Fitting a nanobody to ribosomal protein eL22

How does a binder cover greasy side chains when charged ones lie right beside them? That was the problem posed by this site on eL22, a protein of the eukaryotic large ribosomal subunit. Aromatic rings and isoleucines shared the surface with aspartates and lysines, which are costly to take out of water without a polar partner. Every structure and binding effect here was predicted; none was measured.

The target sequence: MTSKTVAKGGSAKTNKKAPQKQKYIIDASSPSRDSIFDSAAFEKFLHDKIKINGRPGQLGDVVTITRSDDHKITITTSTHVFSKRYMKYLTKKFMKKKKIRDWLRVVSTDPHSYEIRYFNISNEAEDDEEE

The starting nanobody: QVQLQESGGGLVQAGGSLRLSCAASGNTGNIFAAGWYRQAPGKEREFVAGIVLGVRIRYADSVKGRFTISRDNAKNTVYLQMNSLKPEDTAVYYCAVSVYTPGSDQPYELYWGQGTQVTVSS

Here is the predicted structure of the unmutated complex.
Amino acid sequence: MTSKTVAKGGSAKTNKKAPQKQKYIIDASSPSRDSIFDSAAFEKFLHDKIKINGRPGQLGDVVTITRSDDHKITITTSTHVFSKRYMKYLTKKFMKKKKIRDWLRVVSTDPHSYEIRYFNISNEAEDDEEE
Amino acid sequence: QVQLQESGGGLVQAGGSLRLSCAASGNTGNIFAAGWYRQAPGKEREFVAGIVLGVRIRYADSVKGRFTISRDNAKNTVYLQMNSLKPEDTAVYYCAVSVYTPGSDQPYELYWGQGTQVTVSS
């Protein structure tokens, strides 16, 4: 139902919100401690491949990428410029480029985070996206 | 730098068993994963089974419960025990190993064997 339905041309709610900061975390700690996942190379890959206005490598002040000592990659934006799923896509693209995709999967752990895990024998259903 | 030799393929009746072997030689010290893939005529190559760091194992859904991957570190050899074989398992089976060499221009490399034919008759 809707309220609102809103005479449909009626406004969504009152104020349009300013563009929000986004924060995404990709936890690569497990395979990085095993020396299979190169988190520094992944950080650079994201810096080079994230597109802003259709152009890669032009992060400017809009996107900041950091890597912690425990191999968590944090992507912070000043405005809403891309989706959580875009981060999953780029992570899978990196793993395919580095030929490690068959050993690792990208699992959503909360609304703004992914974790890079090994496959378990019986737990293959969580990764259904392909590019 | 790494050479792989598969063996153990052949013709077997449905319900039968085969054991494939993949012996690695050359510069094997940086191998972190090994796996088996297969390719049937007219189809793309598909993942079958893999072992990472000697302990973390993955199987394709189509072979779970029937195939077992294992490794003999002393012989640098990876095995695929294939039980309860079906005609759908007919393919060329390829061994592959993954190598990580930190500091090189191409730190991740994948090496393939030549393949061994497995044919499962009805």

Residues were numbered sequentially along each chain, not by an antibody scheme. In the starting model, the binder's Phe32, Ala33, Phe47 and Val52 gathered around target Trp103, and its Ser98 hydrogen-bonded to that residue. Binder Tyr37 and Arg58 formed hydrogen bonds with target Asp102, while Tyr100 and Tyr108 of CDR3 met the target loop from Ser35 to Asp38. This was the first working design. Every mutation was in the binder, and each variant was compared with the working design of the moment.

The first variant combined p.Gly50Thr and p.Tyr59Pro in CDR2, and predicted binding dropped sharply. Gly50 had grazed target Trp103, and Tyr59 had rested on target Ile121. The variant could not be placed reliably. Threonine may have crowded the tryptophan, or proline may have distorted the backbone, but the effects could not be separated.

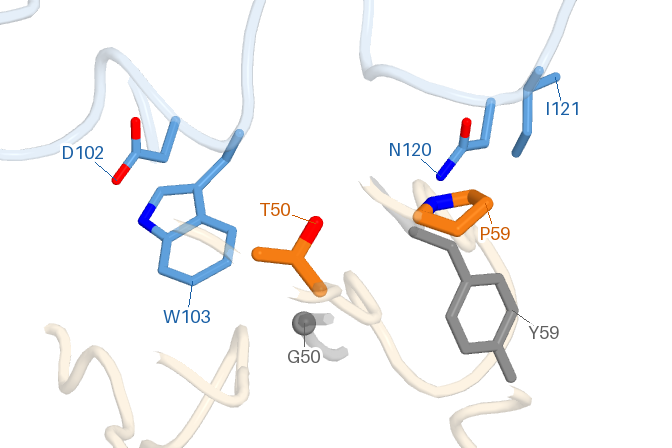
Mutations p.Gly50Thr and p.Tyr59Pro near target Asp102, Trp103, Asn120 and Ile121, with old side chains gray, new ones orange and target residues blue. Each close-up shows one of several predicted models, with close polar atoms joined by dashes; the text goes by what most predictions agree on, which may be fewer bonds.

Under p.Ile51Met in CDR2 and p.Tyr100Val in CDR3, modelled affinity moved far downward. Ile51 had only brushed target Trp103, whereas Tyr100 had lain against target Ser35 and hydrogen-bonded to Asp38. Valine cannot supply that side-chain bond, although with paired mutations and no trustworthy complex, the cause stayed open.

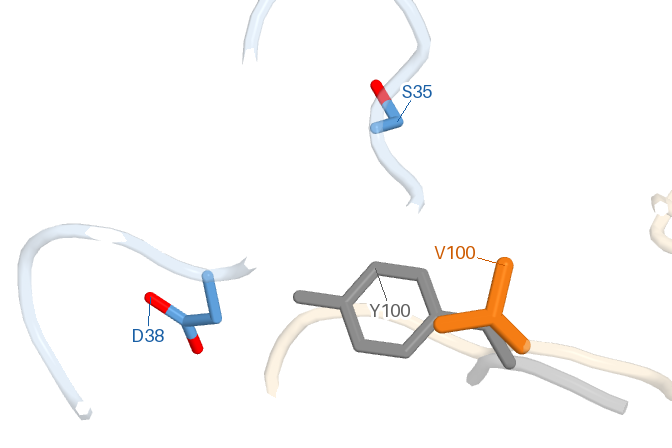
Mutation p.Tyr100Val beside target Ser35 and Asp38.

The prediction for p.Leu110Glu, in CDR3, was that it probably made a better binder. Leucine had hardly reached target Lys99, while glutamate settled against it. A carboxylate near a lysine amine plausibly helped, though no salt bridge was seen. This variant became the working design.

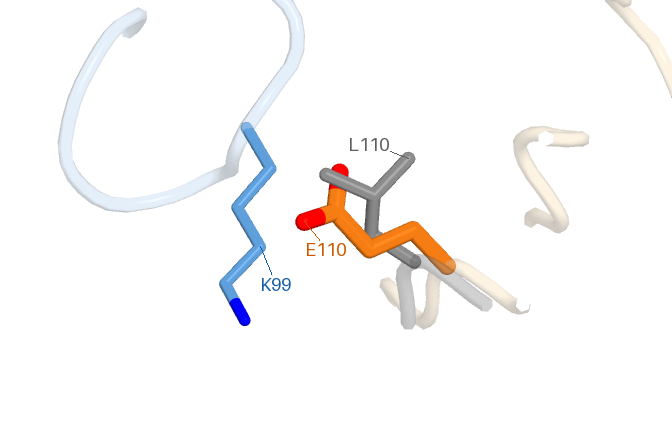
Mutation p.Leu110Glu beside target Lys99.

Given p.Ala33Ile in CDR1, computed binding fell steeply. Alanine had sat directly against target Trp103, and with isoleucine no dependable pose emerged. A larger hydrophobic group helps only where there is room, and the methyl group may already have filled this space.

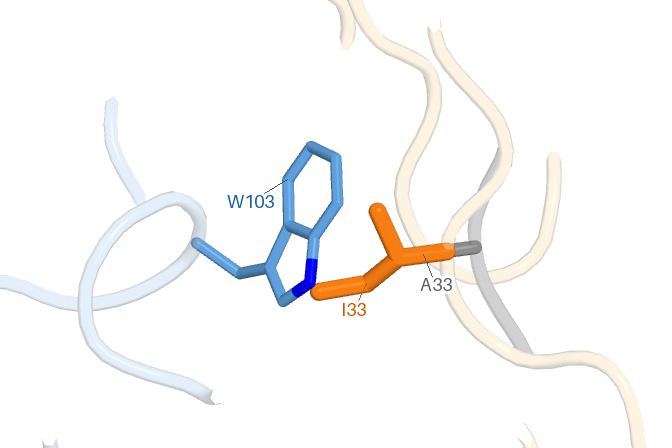
Mutation p.Ala33Ile at target Trp103, with the variant laid onto the earlier design's pose.

Under p.Glu110Trp, predicted affinity went a long way down. Glutamate had lain against target Lys99; the tryptophan variant found no convincing placement. Lost charge and added bulk were both plausible causes, in keeping with glutamate also having outdone the neutral leucine.

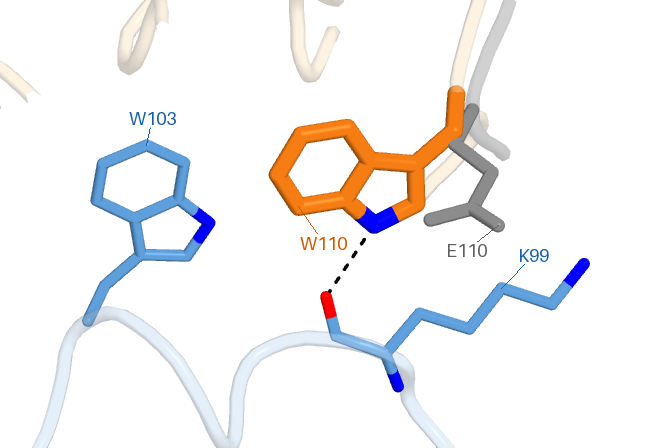
Mutation p.Glu110Trp near target Lys99 and Trp103.

With p.Tyr100Glu, the forecast was probably a much worse binder. Tyrosine had pressed on target Ser35 and Asp38 and hydrogen-bonded to the latter, but glutamate merely skimmed Ser35, perhaps repelled by the aspartate. The binder shifted. New contacts, including a salt bridge from its Arg56 to target Asp34, apparently did not make up for the losses: binder Phe32 left Trp103, Val52 left Tyr118, and Tyr108 lost its bond to the Asp38 backbone.

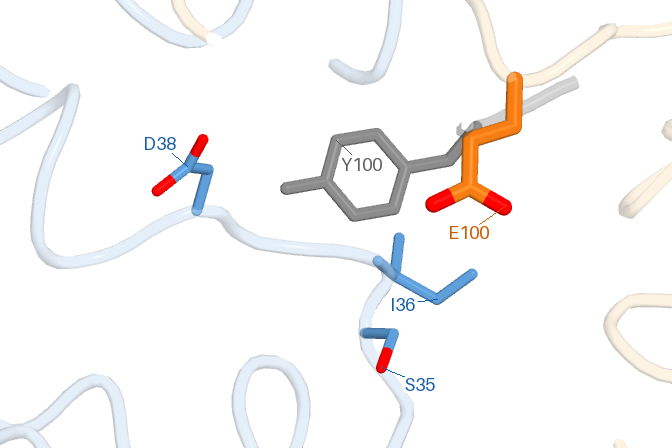
Mutation p.Tyr100Glu beside target Ser35, Ile36 and Asp38.

Expected binding, given p.Tyr108His in CDR3, dropped heavily. Tyrosine had hydrogen-bonded to the backbone of target Ile36 and Asp38 while lying against both residues, as well as Lys98 and Ile100. Histidine kept only the Ile36 bond and the Lys98 contact, although binder Leu53 gained a contact with target Tyr118. The shorter ring seemed unable to span the same surface.

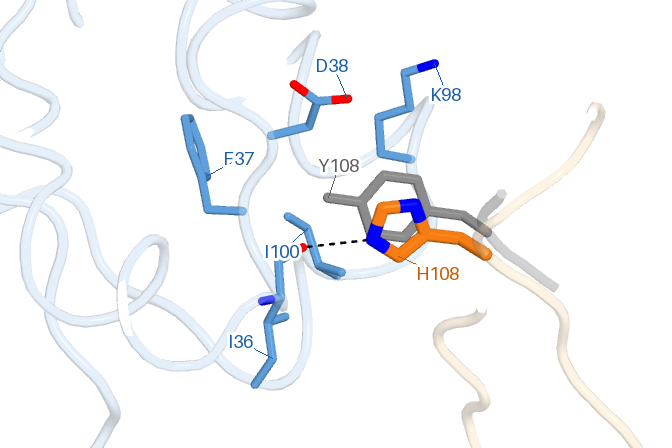
Mutation p.Tyr108His among target Ile36, Phe37, Asp38, Lys98 and Ile100.

Under p.Val52Ile and p.Tyr59Phe, both in CDR2, computed affinity hardly moved. Isoleucine covered target Trp103 and Tyr118 as valine had, and binder Leu53 picked up Tyr118. Tyr59 had no lasting target contact in this working design, and neither did its replacement. These conservative changes appeared to preserve the fit, but they were not carried forward.

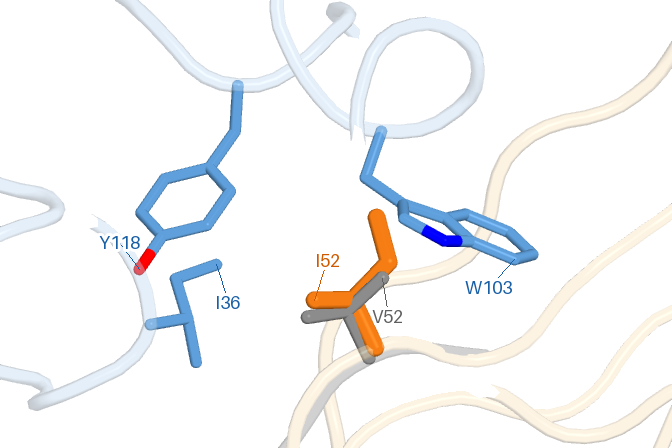
Mutation p.Val52Ile near target Ile36, Trp103 and Tyr118.

For p.Tyr100Ser, the model pointed to a far poorer binder. Serine kept a hydroxyl but held none of tyrosine's contacts with target Ser35 and Asp38. Binder Tyr108 also lost its packing against Ile36 and Asp38 and its bond to the Asp38 backbone. Together with the valine and glutamate variants, this suggested that the long aromatic side chain helped seat CDR3 on the target loop.

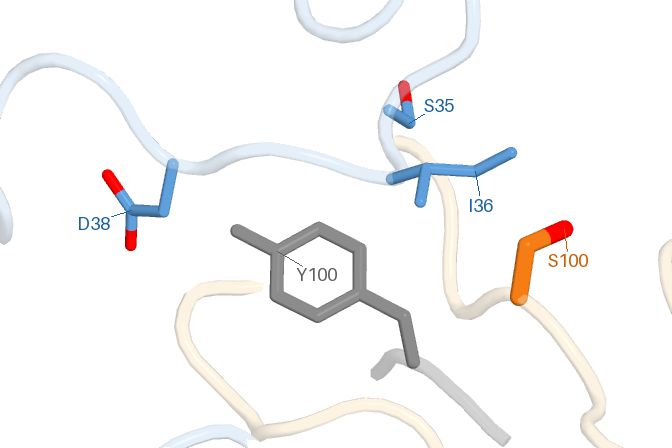
Mutation p.Tyr100Ser beside target Ser35, Ile36 and Asp38.

Given p.Ser98Lys in CDR3, predicted binding fell by a wide margin. Serine had hydrogen-bonded to target Trp103, and the lysine variant had no reliable bound arrangement. A long, positive side chain probably fitted badly where a small hydroxyl had served.

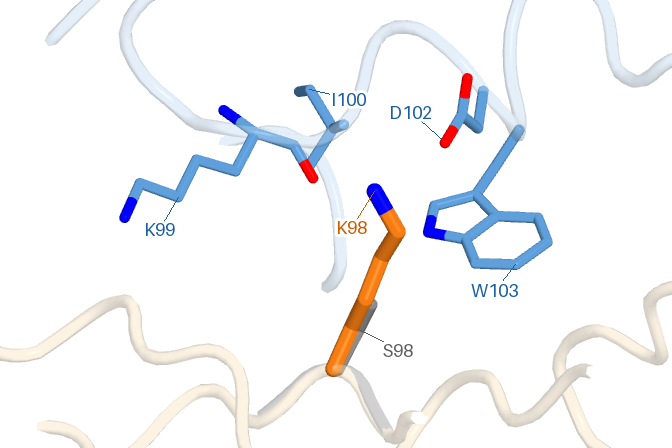
Mutation p.Ser98Lys near target Lys99, Ile100, Asp102 and Trp103, with the variant laid onto the earlier design's pose.

Under p.Phe32Trp in CDR1 and p.Ser98Thr in CDR3, expected affinity moved sharply downward. Phe32 had touched target Ile36 and Trp103, and Ser98 had bonded to that same tryptophan. Both replacements kept the general chemistry and added volume, so crowding was a reasonable guess. Without a credible pose or separate variants, neither could be singled out.

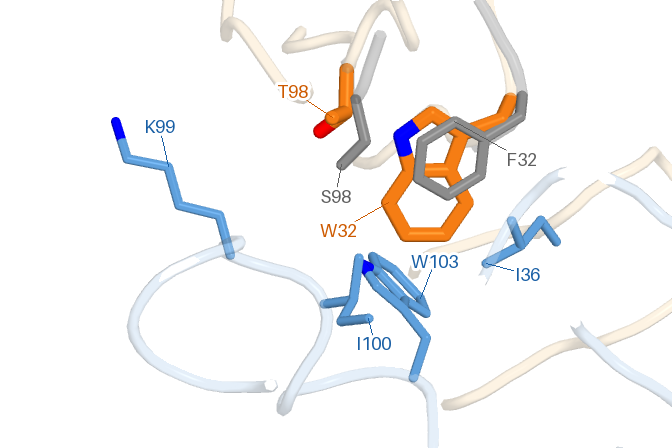
Mutations p.Phe32Trp and p.Ser98Thr near target Ile36, Lys99, Ile100 and Trp103.

The computed verdict on p.Arg58Phe, in CDR2, was probably a much weaker binder. Arginine had hydrogen-bonded to the backbone of target Asp102 and leaned on Phe119. The variant's position was uncertain, but a phenyl ring cannot donate that bond, which may explain the loss.

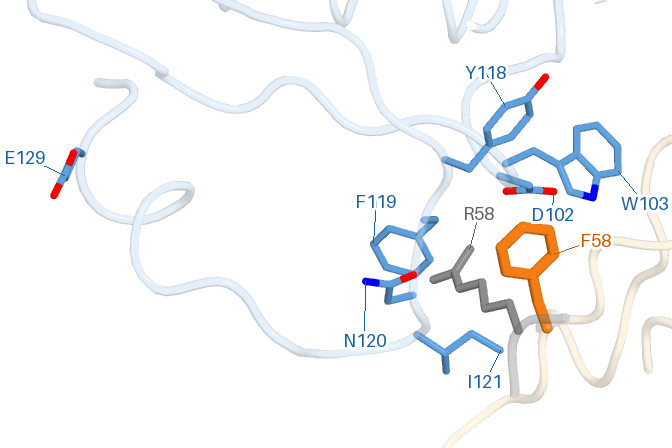
Mutation p.Arg58Phe among target residues including Asp102, Trp103, Tyr118 and Phe119.

Modelled binding, given p.Gly35Met in CDR1 and p.Gly50Thr in CDR2, dropped greatly. Both glycines had been just within reach of target Trp103, and no secure complex was found after the change. Their lack of side chains may have left room for its ring. Threonine at position 50 had now appeared in two poor variants, though never alone.

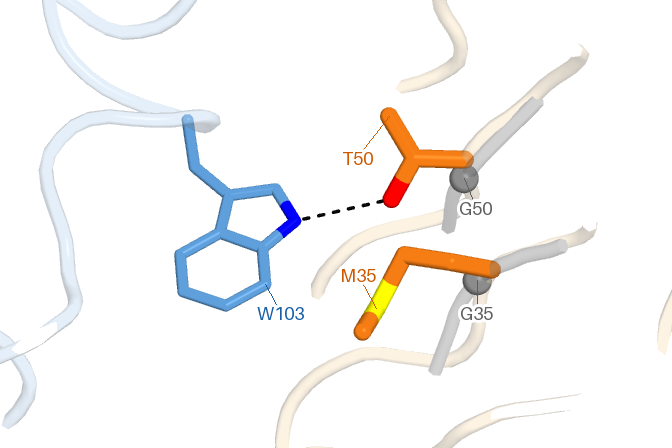
Mutations p.Gly35Met and p.Gly50Thr around target Trp103.

Under p.Ala34Val in CDR1 and p.Tyr59Val in CDR2, predicted affinity moved upward. Position 34 grazed target Trp103 both before and after, and Val59 brushed target Ile121, where tyrosine had lacked a stable contact. Such faint contacts did not explain the gain, and neither mutation could claim it alone. Both joined Glu110 in the working design.

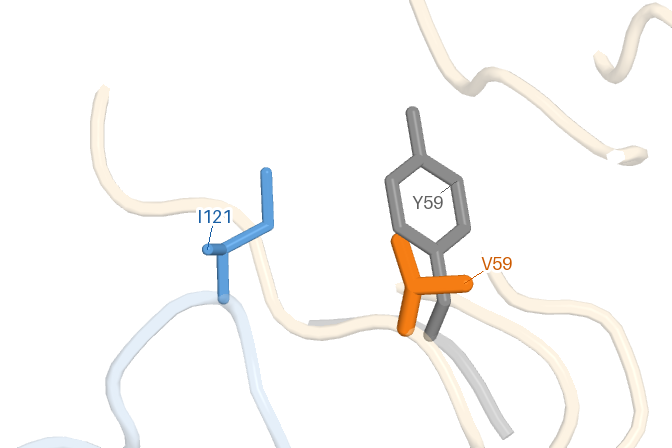
Mutation p.Tyr59Val beside target Ile121.

With p.Gln106Leu in CDR3, the prediction was probably a far worse binder. Glutamine had made no persistent contact. Leucine gained a backbone hydrogen bond to target Lys98, and binder Arg56 formed a salt bridge with target Asp34. However, binder Phe32 and Ser98 lost their hold on Trp103, and Tyr108 lost its bond to the Asp38 backbone. As with p.Tyr100Glu, the new contacts seemed a poor exchange for the old.

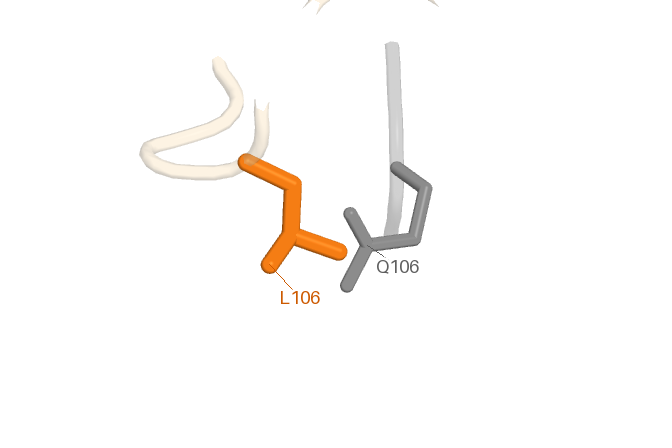
Mutation p.Gln106Leu, with the old binder laid onto the new pose and no target residue close enough to be drawn.

The best design overall carried p.Ala34Val, p.Tyr59Val and p.Leu110Glu. It was predicted to bind far better than the starting nanobody, with moderate confidence in the modelled interface. In that model, binder Arg58 also formed a salt bridge with target Glu124, and Tyr100 rested on Ser35 without its earlier bond to Asp38. Binder Glu110 still met Lys99 but lay close to target Asp102, a possible source of repulsion.

Its sequence: QVQLQESGGGLVQAGGSLRLSCAASGNTGNIFAVGWYRQAPGKEREFVAGIVLGVRIRVADSVKGRFTISRDNAKNTVYLQMNSLKPEDTAVYYCAVSVYTPGSDQPYEEYWGQGTQVTVSS

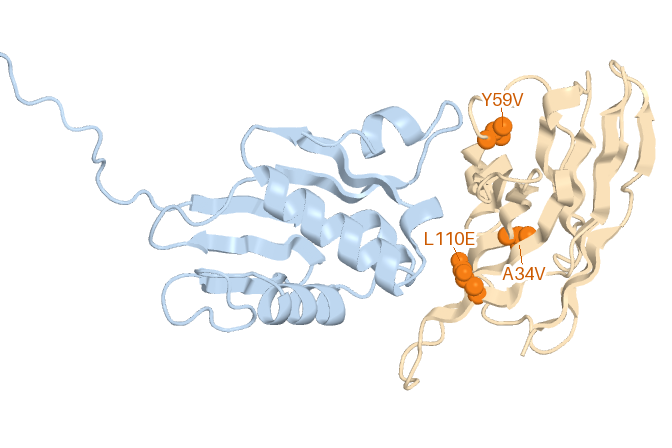
The whole final complex, with the target pale blue, the binder pale orange and the side chains that differ from the start as orange spheres.

So what did this target want? The predictions favored a close-fitting pocket for its Trp103, built from aromatic residues at binder positions 32 and 47, alanine at 33, valine or isoleucine at 52 and a small hydroxyl at 98, probably with glycines kept at 35 and 50. They favored tyrosines at binder positions 100 and 108 along the target's Ser35 to Asp38 loop, and the better designs kept Tyr37 and Arg58 hydrogen-bonded to target Asp102. The gains came at positions with little prior contact: glutamate at 110 beside target Lys99, and valines at 34 and 59 taken together. The predictions argued against adding much bulk around the tryptophan, shortening those CDR3 tyrosines, putting aromatic rings in place of the charges at 58 and 110, or winning new contacts at the expense of the central ones.